# Matching a small helical binder to an aromatic and acidic surface

The bacterial STAS/SEC14 domain-containing protein presents a mixed surface to a binder. Aromatic and aliphatic side chains call for close nonpolar packing, but acidic and amide groups lie among them, and a loop exposes backbone groups that can hydrogen-bond. A binder has to cover the greasy part without leaving the polar part unanswered. The one studied here is a 68-residue minibinder.

Target sequence: MKYKLSFCEIEQLTDNIFEATINEGAVIDRKCAEEAQIFWHDLRKEPYELLVNNKNQFSYSFMGSQKIGEHSLERKTAVLVDNPISKDQMATVLELKKLYGNAKNRKVFQDRDKALKWLKTS

Starting binder sequence: MKKEKIIIKLVKVMLINDKRYLKRQGISEEEKKKKLKRHYPNYRKEVKDFLDDDELAQLDRIFEEILQ

Both structures and outcomes are computed: each ranking comes from scoring a predicted complex, and no binding has been measured.

In the starting model, binder helix 1 runs along target residues such as Ile85, Thr92, Glu95, Leu96 and Leu99. Binder helix 2 covers Phe62 and the loop before it. Each mutant below is compared with the parent, the best-ranked design up to that point.

## The Gln57–Phe58 edge and the Glu95 face

The first mutant carries Y21M/Y43L. It ranks far better than the starting design and becomes the parent. Binder Tyr21 lies against target Glu24 and Gly25, whereas Met21 packs against Gln57 and Phe58. On helix 2, Tyr43 has only slight contact with Val27 and Ser59, while Leu43 settles on Ser61. A flexible, nonpolar Met probably suits Phe58 better than Tyr does, although the two replacements are not separated.

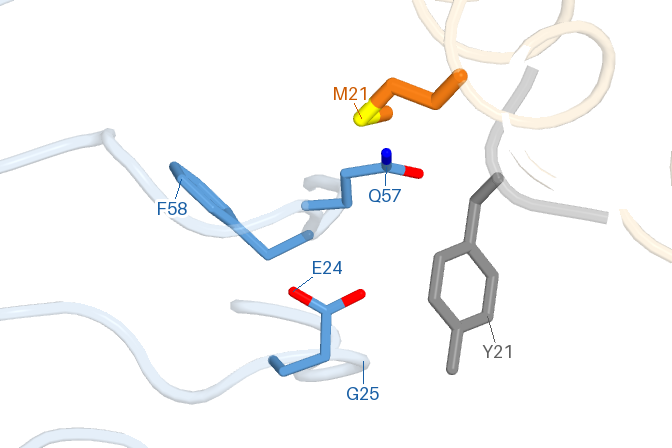
Close-up of binder replacement Y21M, with the old side chain in gray, the new one in orange and target residues Glu24, Gly25, Gln57 and Phe58 in blue. In every panel, a dashed line is a polar contact in that particular model; some don't hold up in repeat predictions, and the text doesn't count them.

I6T/K9R follows on helix 1. This mutant is expected to be a stronger binder than the parent, and both replacements are kept. Ile6 packs on target Glu95, Leu96 and Leu99; Thr6 holds all three and adds a hydrogen bond to Glu95. Arg9 preserves what Lys9 had, packing on Thr92 and a salt bridge with Glu95. The added hydroxyl plausibly gives the acidic residue a polar partner at little cost in packing.

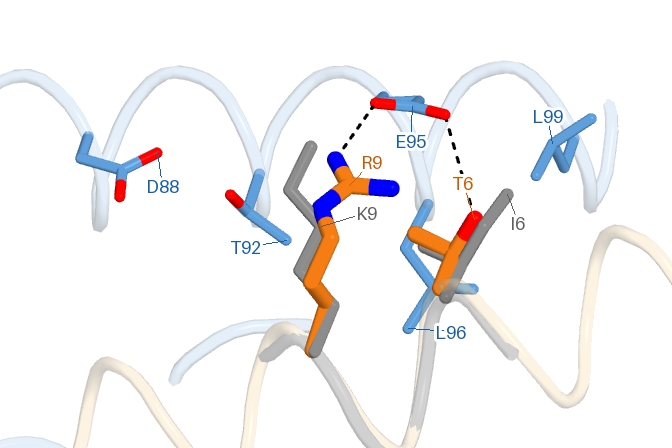
Close-up of binder replacements I6T and K9R, with target residues Asp88, Thr92, Glu95, Leu96 and Leu99.

## Phe62 and the loop backbone

The next mutant combines K3G/R9S/M14L/F50I. It is inferior by the score, and by a wide margin, so the parent stands. In the parent, Lys3 packs on target Leu99 and Tyr100, Arg9 pairs with Glu95, Met14 lightly touches the Tyr60–Phe62 stretch, and Phe50 covers Phe62. The mutant's predicted complex is too uncertain to show what replaces these contacts. One likely factor is that uncharged Ser9 cannot form the salt bridge.

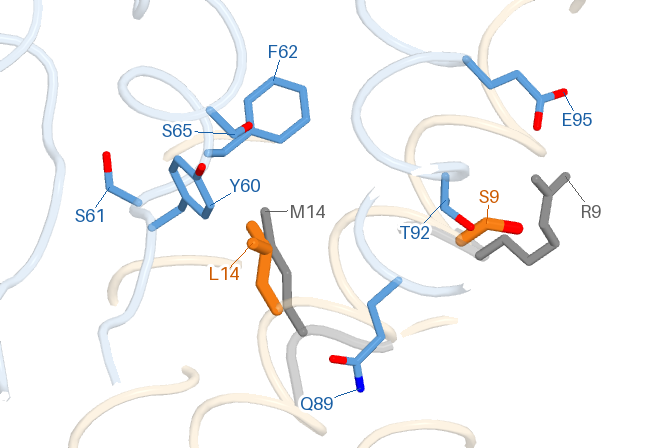
Close-up of binder replacements M14L and R9S, with target residues including Tyr60, Phe62, Gln89, Thr92 and Glu95.

L10Y/N17H/D18A/F50H changes four positions across both helices. The mutant ranks far worse and is not adopted. Parent Leu10 packs among target Phe62, Thr92 and Val93, Asn17 rests on Ile85, Asp18 makes slight contact with Ser59, and Phe50 lies on Phe62. No trustworthy arrangement is predicted for the new side chains. His50, more polar than Phe, may be a poorer partner for Phe62, but any of the four could contribute.

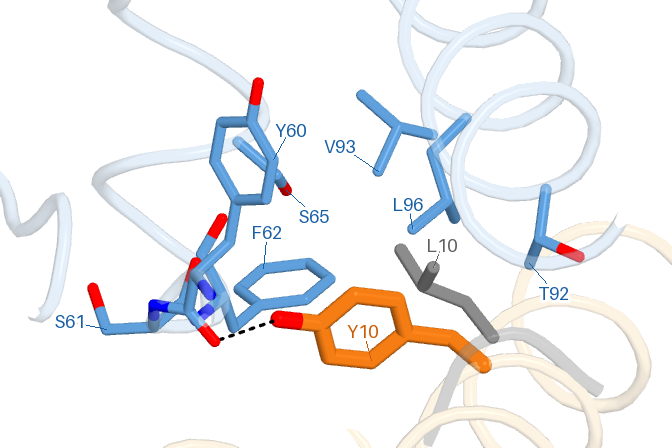
Close-up of binder replacement L10Y, with target residues including Tyr60, Phe62, Thr92, Val93 and Leu96.

With R20L/E46I, affinity is expected to be greatly reduced, and the parent is retained. Arg20 packs on target Ile85. Glu46 does more: its side chain hydrogen-bonds to Ser61 and to the backbone of Phe62 and Met63. The model places neither new residue reliably. Ile46 has no side-chain group able to make those hydrogen bonds, which is a probable part of the loss.

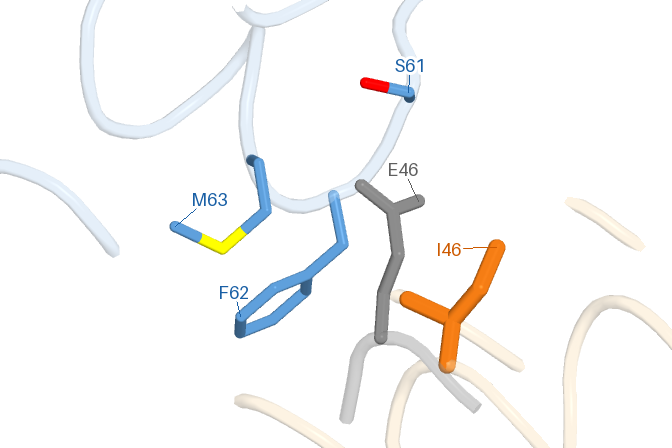
Close-up of binder replacement E46I, with target residues Ser61, Phe62 and Met63.

R24Y/H39W brings in two large aromatic residues. By the score, this mutant is far inferior to the parent, which remains in place. Arg24 only grazes target Gln57, while Tyr24 packs on it; His39 has a light contact with Tyr60 that Trp39 does not steadily keep. These small shifts do not explain so large a drop.

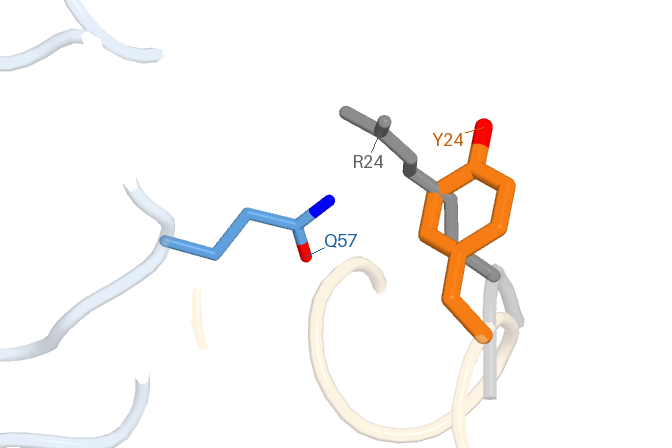
Close-up of binder replacement R24Y, with target residue Gln57.

In I7L/M14Q/E46K/V47M, four contact residues change together. The mutant is expected to be a much weaker binder, and none of the four is carried forward. Ile7 spans target Phe62 and Leu96, Val47 also packs on Phe62, and Met14 lies loosely near Tyr60 and Gln89. Glu46 again supplies the loop's hydrogen bonds. The predicted pose is not dependable, but Lys46 reverses the charge there, a likely liability.

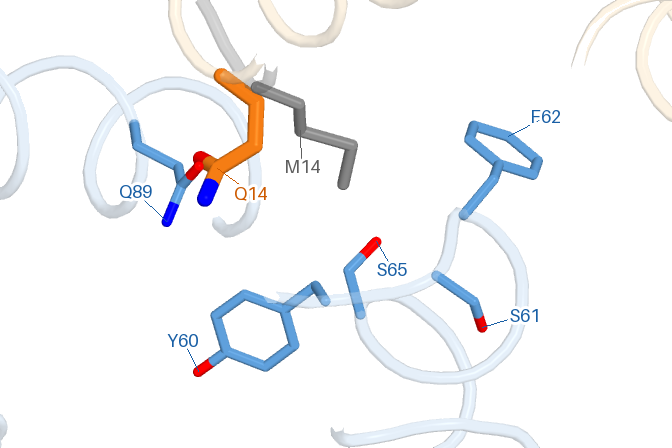
Close-up of binder replacement M14Q, laid onto the earlier design's pose, with target residues Tyr60, Ser61, Phe62, Ser65 and Gln89.

## Leu10 and its neighbors

L10F/I16V/R20H/M21F enlarges two side chains and alters two more. It ranks far worse than the parent and is set aside. Phe10 spreads over target Tyr60, Ser61, Phe62, Ser65, Val93 and Leu96 but leaves Thr92. Phe21 shifts from Phe58 toward Glu24, Val16 only brushes Ile85, and His20 still packs there. Meanwhile Ile7 loses Leu96 and Glu46 loses its bond to Ser61. The bulk of Phe10 may disturb these neighbors.

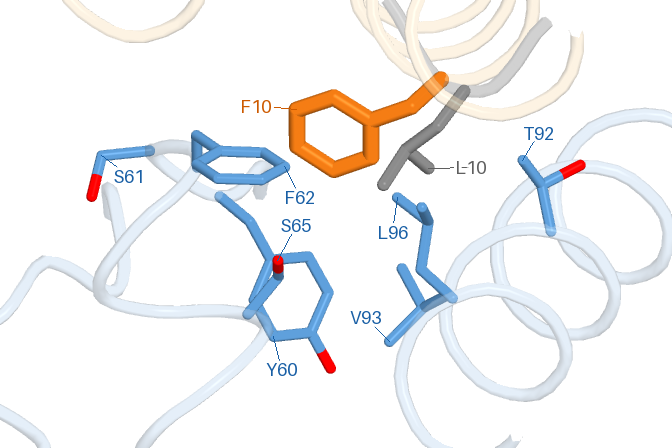
Close-up of binder replacement L10F, with target residues including Tyr60, Phe62, Thr92, Val93 and Leu96.

L10Y/M14R tests Tyr10 in different company. The expected effect is to hurt binding badly, so the parent is unchanged. Tyr10 hydrogen-bonds to the backbone of target Tyr60 and Phe62 but gives up Thr92 and Val93; Arg14 bonds to the backbone of Tyr60 and packs on that residue. Against these gains, Ile7 loses Leu96, and Glu46 loses its bonds to Ser61 and the Met63 backbone. The new polar contacts apparently do not repay the disruption.

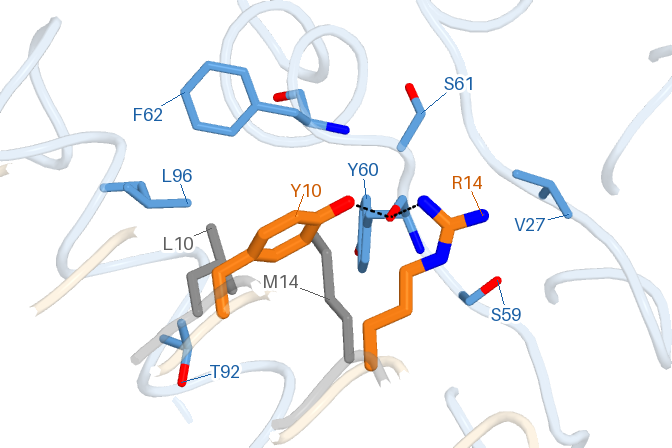
Close-up of binder replacements L10Y and M14R, with target residues including Ser59, Tyr60, Ser61, Phe62 and Leu96.

R24S/E46R returns to the loop. The mutant is far inferior by the score and is not kept. Arg24 has little contact to lose at target Gln57, whereas Glu46 anchors Ser61 and the backbone of Phe62 and Met63. No firm pose emerges for either replacement. Arg46 puts a positive charge where a negative one served, which is probably unfavorable.

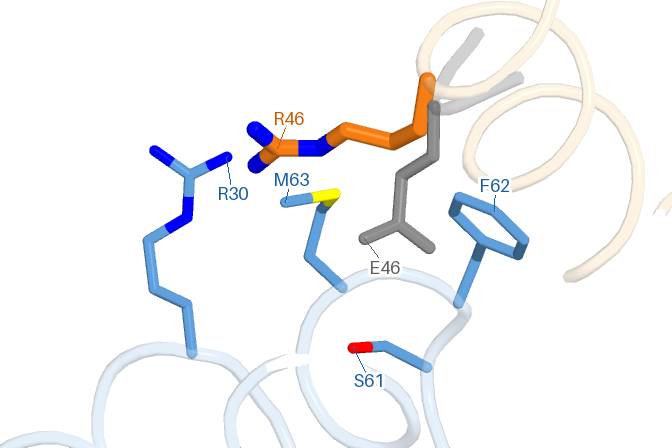
Close-up of binder replacement E46R, laid onto the earlier design's pose, with target residues Arg30, Ser61, Phe62 and Met63.

## The Ile85 side and the ends of the interface

I16L/R24N makes two modest changes on helix 1. This mutant ranks better and becomes the new parent. Oddly, Leu16 only skims target Ile85, where Ile16 packs, and Asn24 touches Gln57 as lightly as Arg24 does. The visible gain is elsewhere: unchanged Asn17 now hydrogen-bonds to the backbone of Phe58. That may help, but the replaced residues' own contacts do not account for the result.

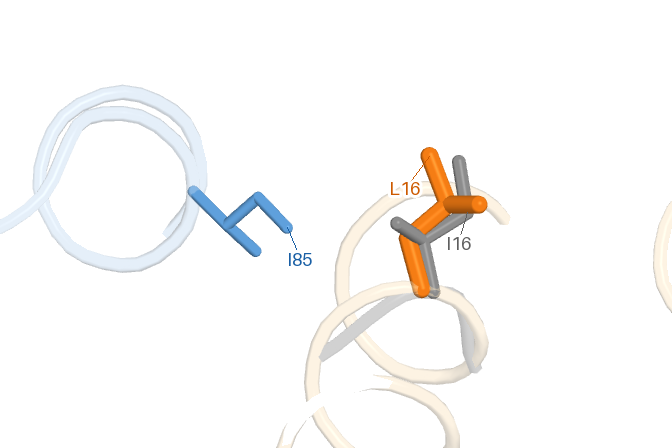
Close-up of binder replacement I16L, with target residue Ile85.

K3I/L22F/H39K/P41Q spans both helices. It is expected to enhance affinity, and all four replacements enter the parent. Ile3 keeps the packing of Lys3 on target Leu99 and Tyr100, and Lys39 gains a hydrogen bond to the backbone of Tyr60. Phe22 and Gln41 have no steady target contact. Asn24 now bonds to Gln57 and Leu43 reaches Phe62, though Thr6 loses its bond to Glu95. Nonpolar Ile3 seems a natural match for Leu99, but its share is not isolated.

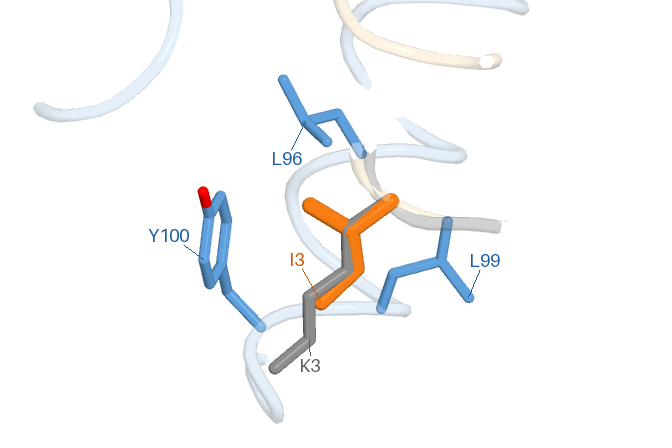
Close-up of binder replacement K3I, with target residues Leu96, Leu99 and Tyr100.

R20Q/Q58T pairs a contact position with one away from the target. The mutant ranks about level with the parent, which is retained. Gln20 still packs on target Ile85 and gains a hydrogen bond to Asn83; neither Gln58 nor Thr58 makes steady contact. A positive charge at position 20 therefore seems unnecessary, and the extra bond brings no evident benefit.

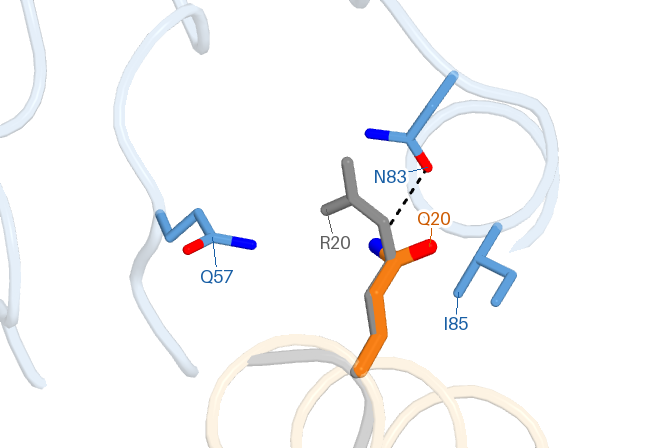
Close-up of binder replacement R20Q, with target residues Gln57, Asn83 and Ile85.

K2F/N17L adds nonpolar surface to helix 1. Affinity is expected to fall sharply, and neither replacement is kept. Phe2 packs on target Leu99 as Lys2 does. Leu17 packs on Ile85 and Gln89 but cannot make Asn17's hydrogen bond to the Phe58 backbone. Nearby, Arg20 leaves Ile85 and Asn24 loses Gln57. Losing a polar partner for the loop is a reasonable explanation for part of the decline.

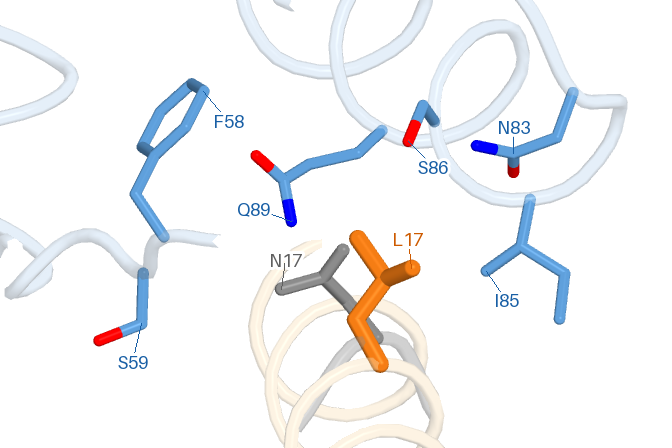
Close-up of binder replacement N17L, with target residues including Phe58, Ser59, Ile85 and Gln89.

## The Phe62–Leu96 surface

I3L/L10F/R20Y/E46Q revisits four contact positions. It ranks far worse, leaving the parent as it was. Leu3 matches Ile3's contacts, Tyr20 adds target Gln57 to Ile85, and Gln46 keeps the hydrogen bonds to the backbone of Phe62 and Met63. Phe10 gains Ser65 and Leu96 but loses Val93, while Ile7 loses both Phe62 and Leu96. Crowding of Ile7 by the larger Phe10 is a plausible cause.

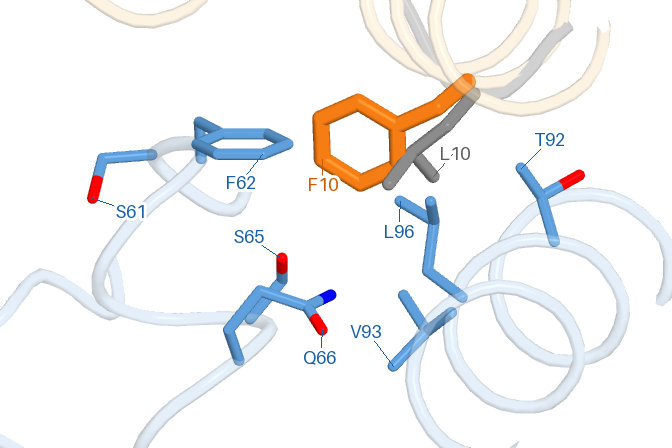
Close-up of binder replacement L10F, with target residues including Phe62, Ser65, Thr92, Val93 and Leu96.

I7T/L10Y alters two neighbors on this surface. The mutant is expected to be a far weaker binder, and the parent holds. Tyr10 keeps target Phe62, Thr92 and Val93, and adds Leu96 and a hydrogen bond to Ser65. Thr7, however, loses Phe62 and barely reaches Leu96. Being smaller and more polar than Ile, it probably covers this nonpolar area less well.

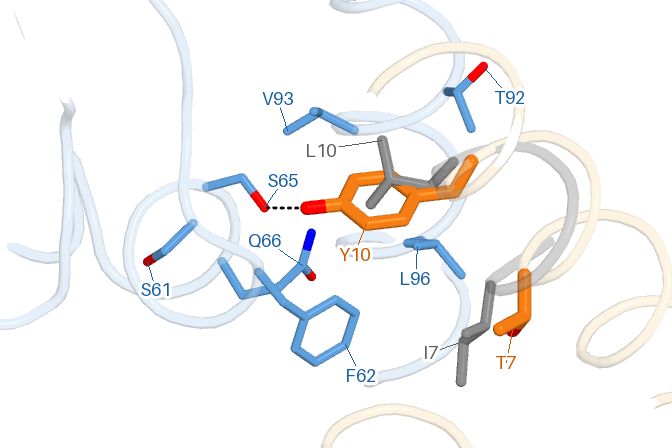
Close-up of binder replacements L10Y and I7T, with target residues including Phe62, Ser65, Thr92, Val93 and Leu96.

I7M/R20I keeps position 7 nonpolar and makes position 20 so. By the score it is neither superior nor inferior to the parent, and it is not adopted. Met7 packs on target Phe62 and Tyr100 instead of Phe62 and Leu96, and Ile20 stays on Ile85. Nonpolar contact seems to matter more at these positions than the exact side chain.

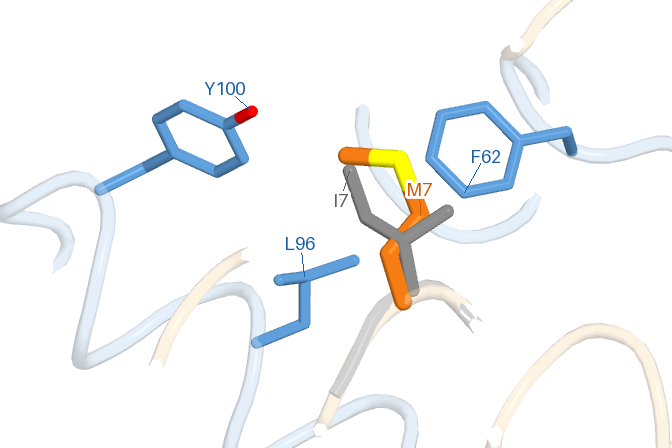
Close-up of binder replacement I7M, with target residues Phe62, Leu96 and Tyr100.

The best-ranked design overall is therefore the K3I/L22F/H39K/P41Q mutant, which also carries the earlier Y21M/Y43L, I6T/K9R and I16L/R24N replacements. It ranks far better than the starting design.

Final binder sequence: MKIEKTIIRLVKVMLLNDKRMFKNQGISEEEKKKKLKRKYQNLRKEVKDFLDDDELAQLDRIFEEILQ

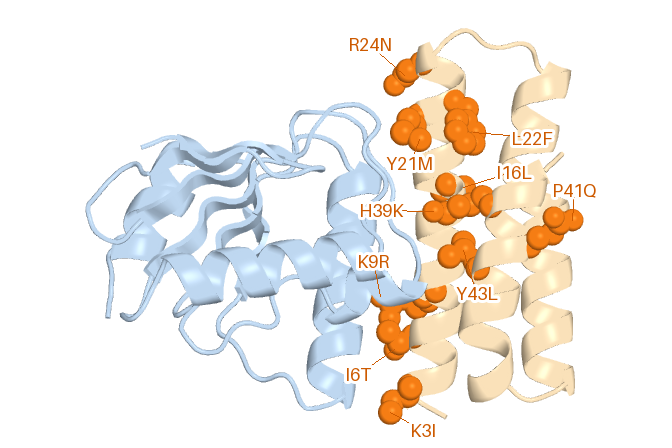
The whole final complex, with the target in pale blue, the binder in pale orange and the side chains that differ from the start as orange spheres.

## What this target wants from a binder

The predictions favor a nonpolar core around target Phe62, supplied by binder Ile7, Leu10, Leu43, Val47 and Phe50. Leu10 is the clearest preference: every mutant with Phe or Tyr there ranks far worse, though always alongside other replacements. Position 7 accepts Ile or Met, while Thr appears only in a poor mutant.

Around that core, polar groups need specific partners. Glu46 suits Ser61 and the loop backbone; Ile, Lys, Arg and Gln all occur in much poorer mutants, and Gln does so despite keeping the backbone bonds. Asn17 serves the Phe58 backbone, Arg9 the acidic Glu95, and Asn24 the amide of Gln57.

At the edges, Ile3 fits Leu99 and Tyr100, Met21 fits Gln57 and Phe58, and position 20 tolerates Arg, Gln or Ile against Ile85. The predictions advise against aromatic bulk at position 10, loss of the acid at 46, and several simultaneous changes to core contacts. Since every mutant combines replacements, these remain preferences, not isolated effects.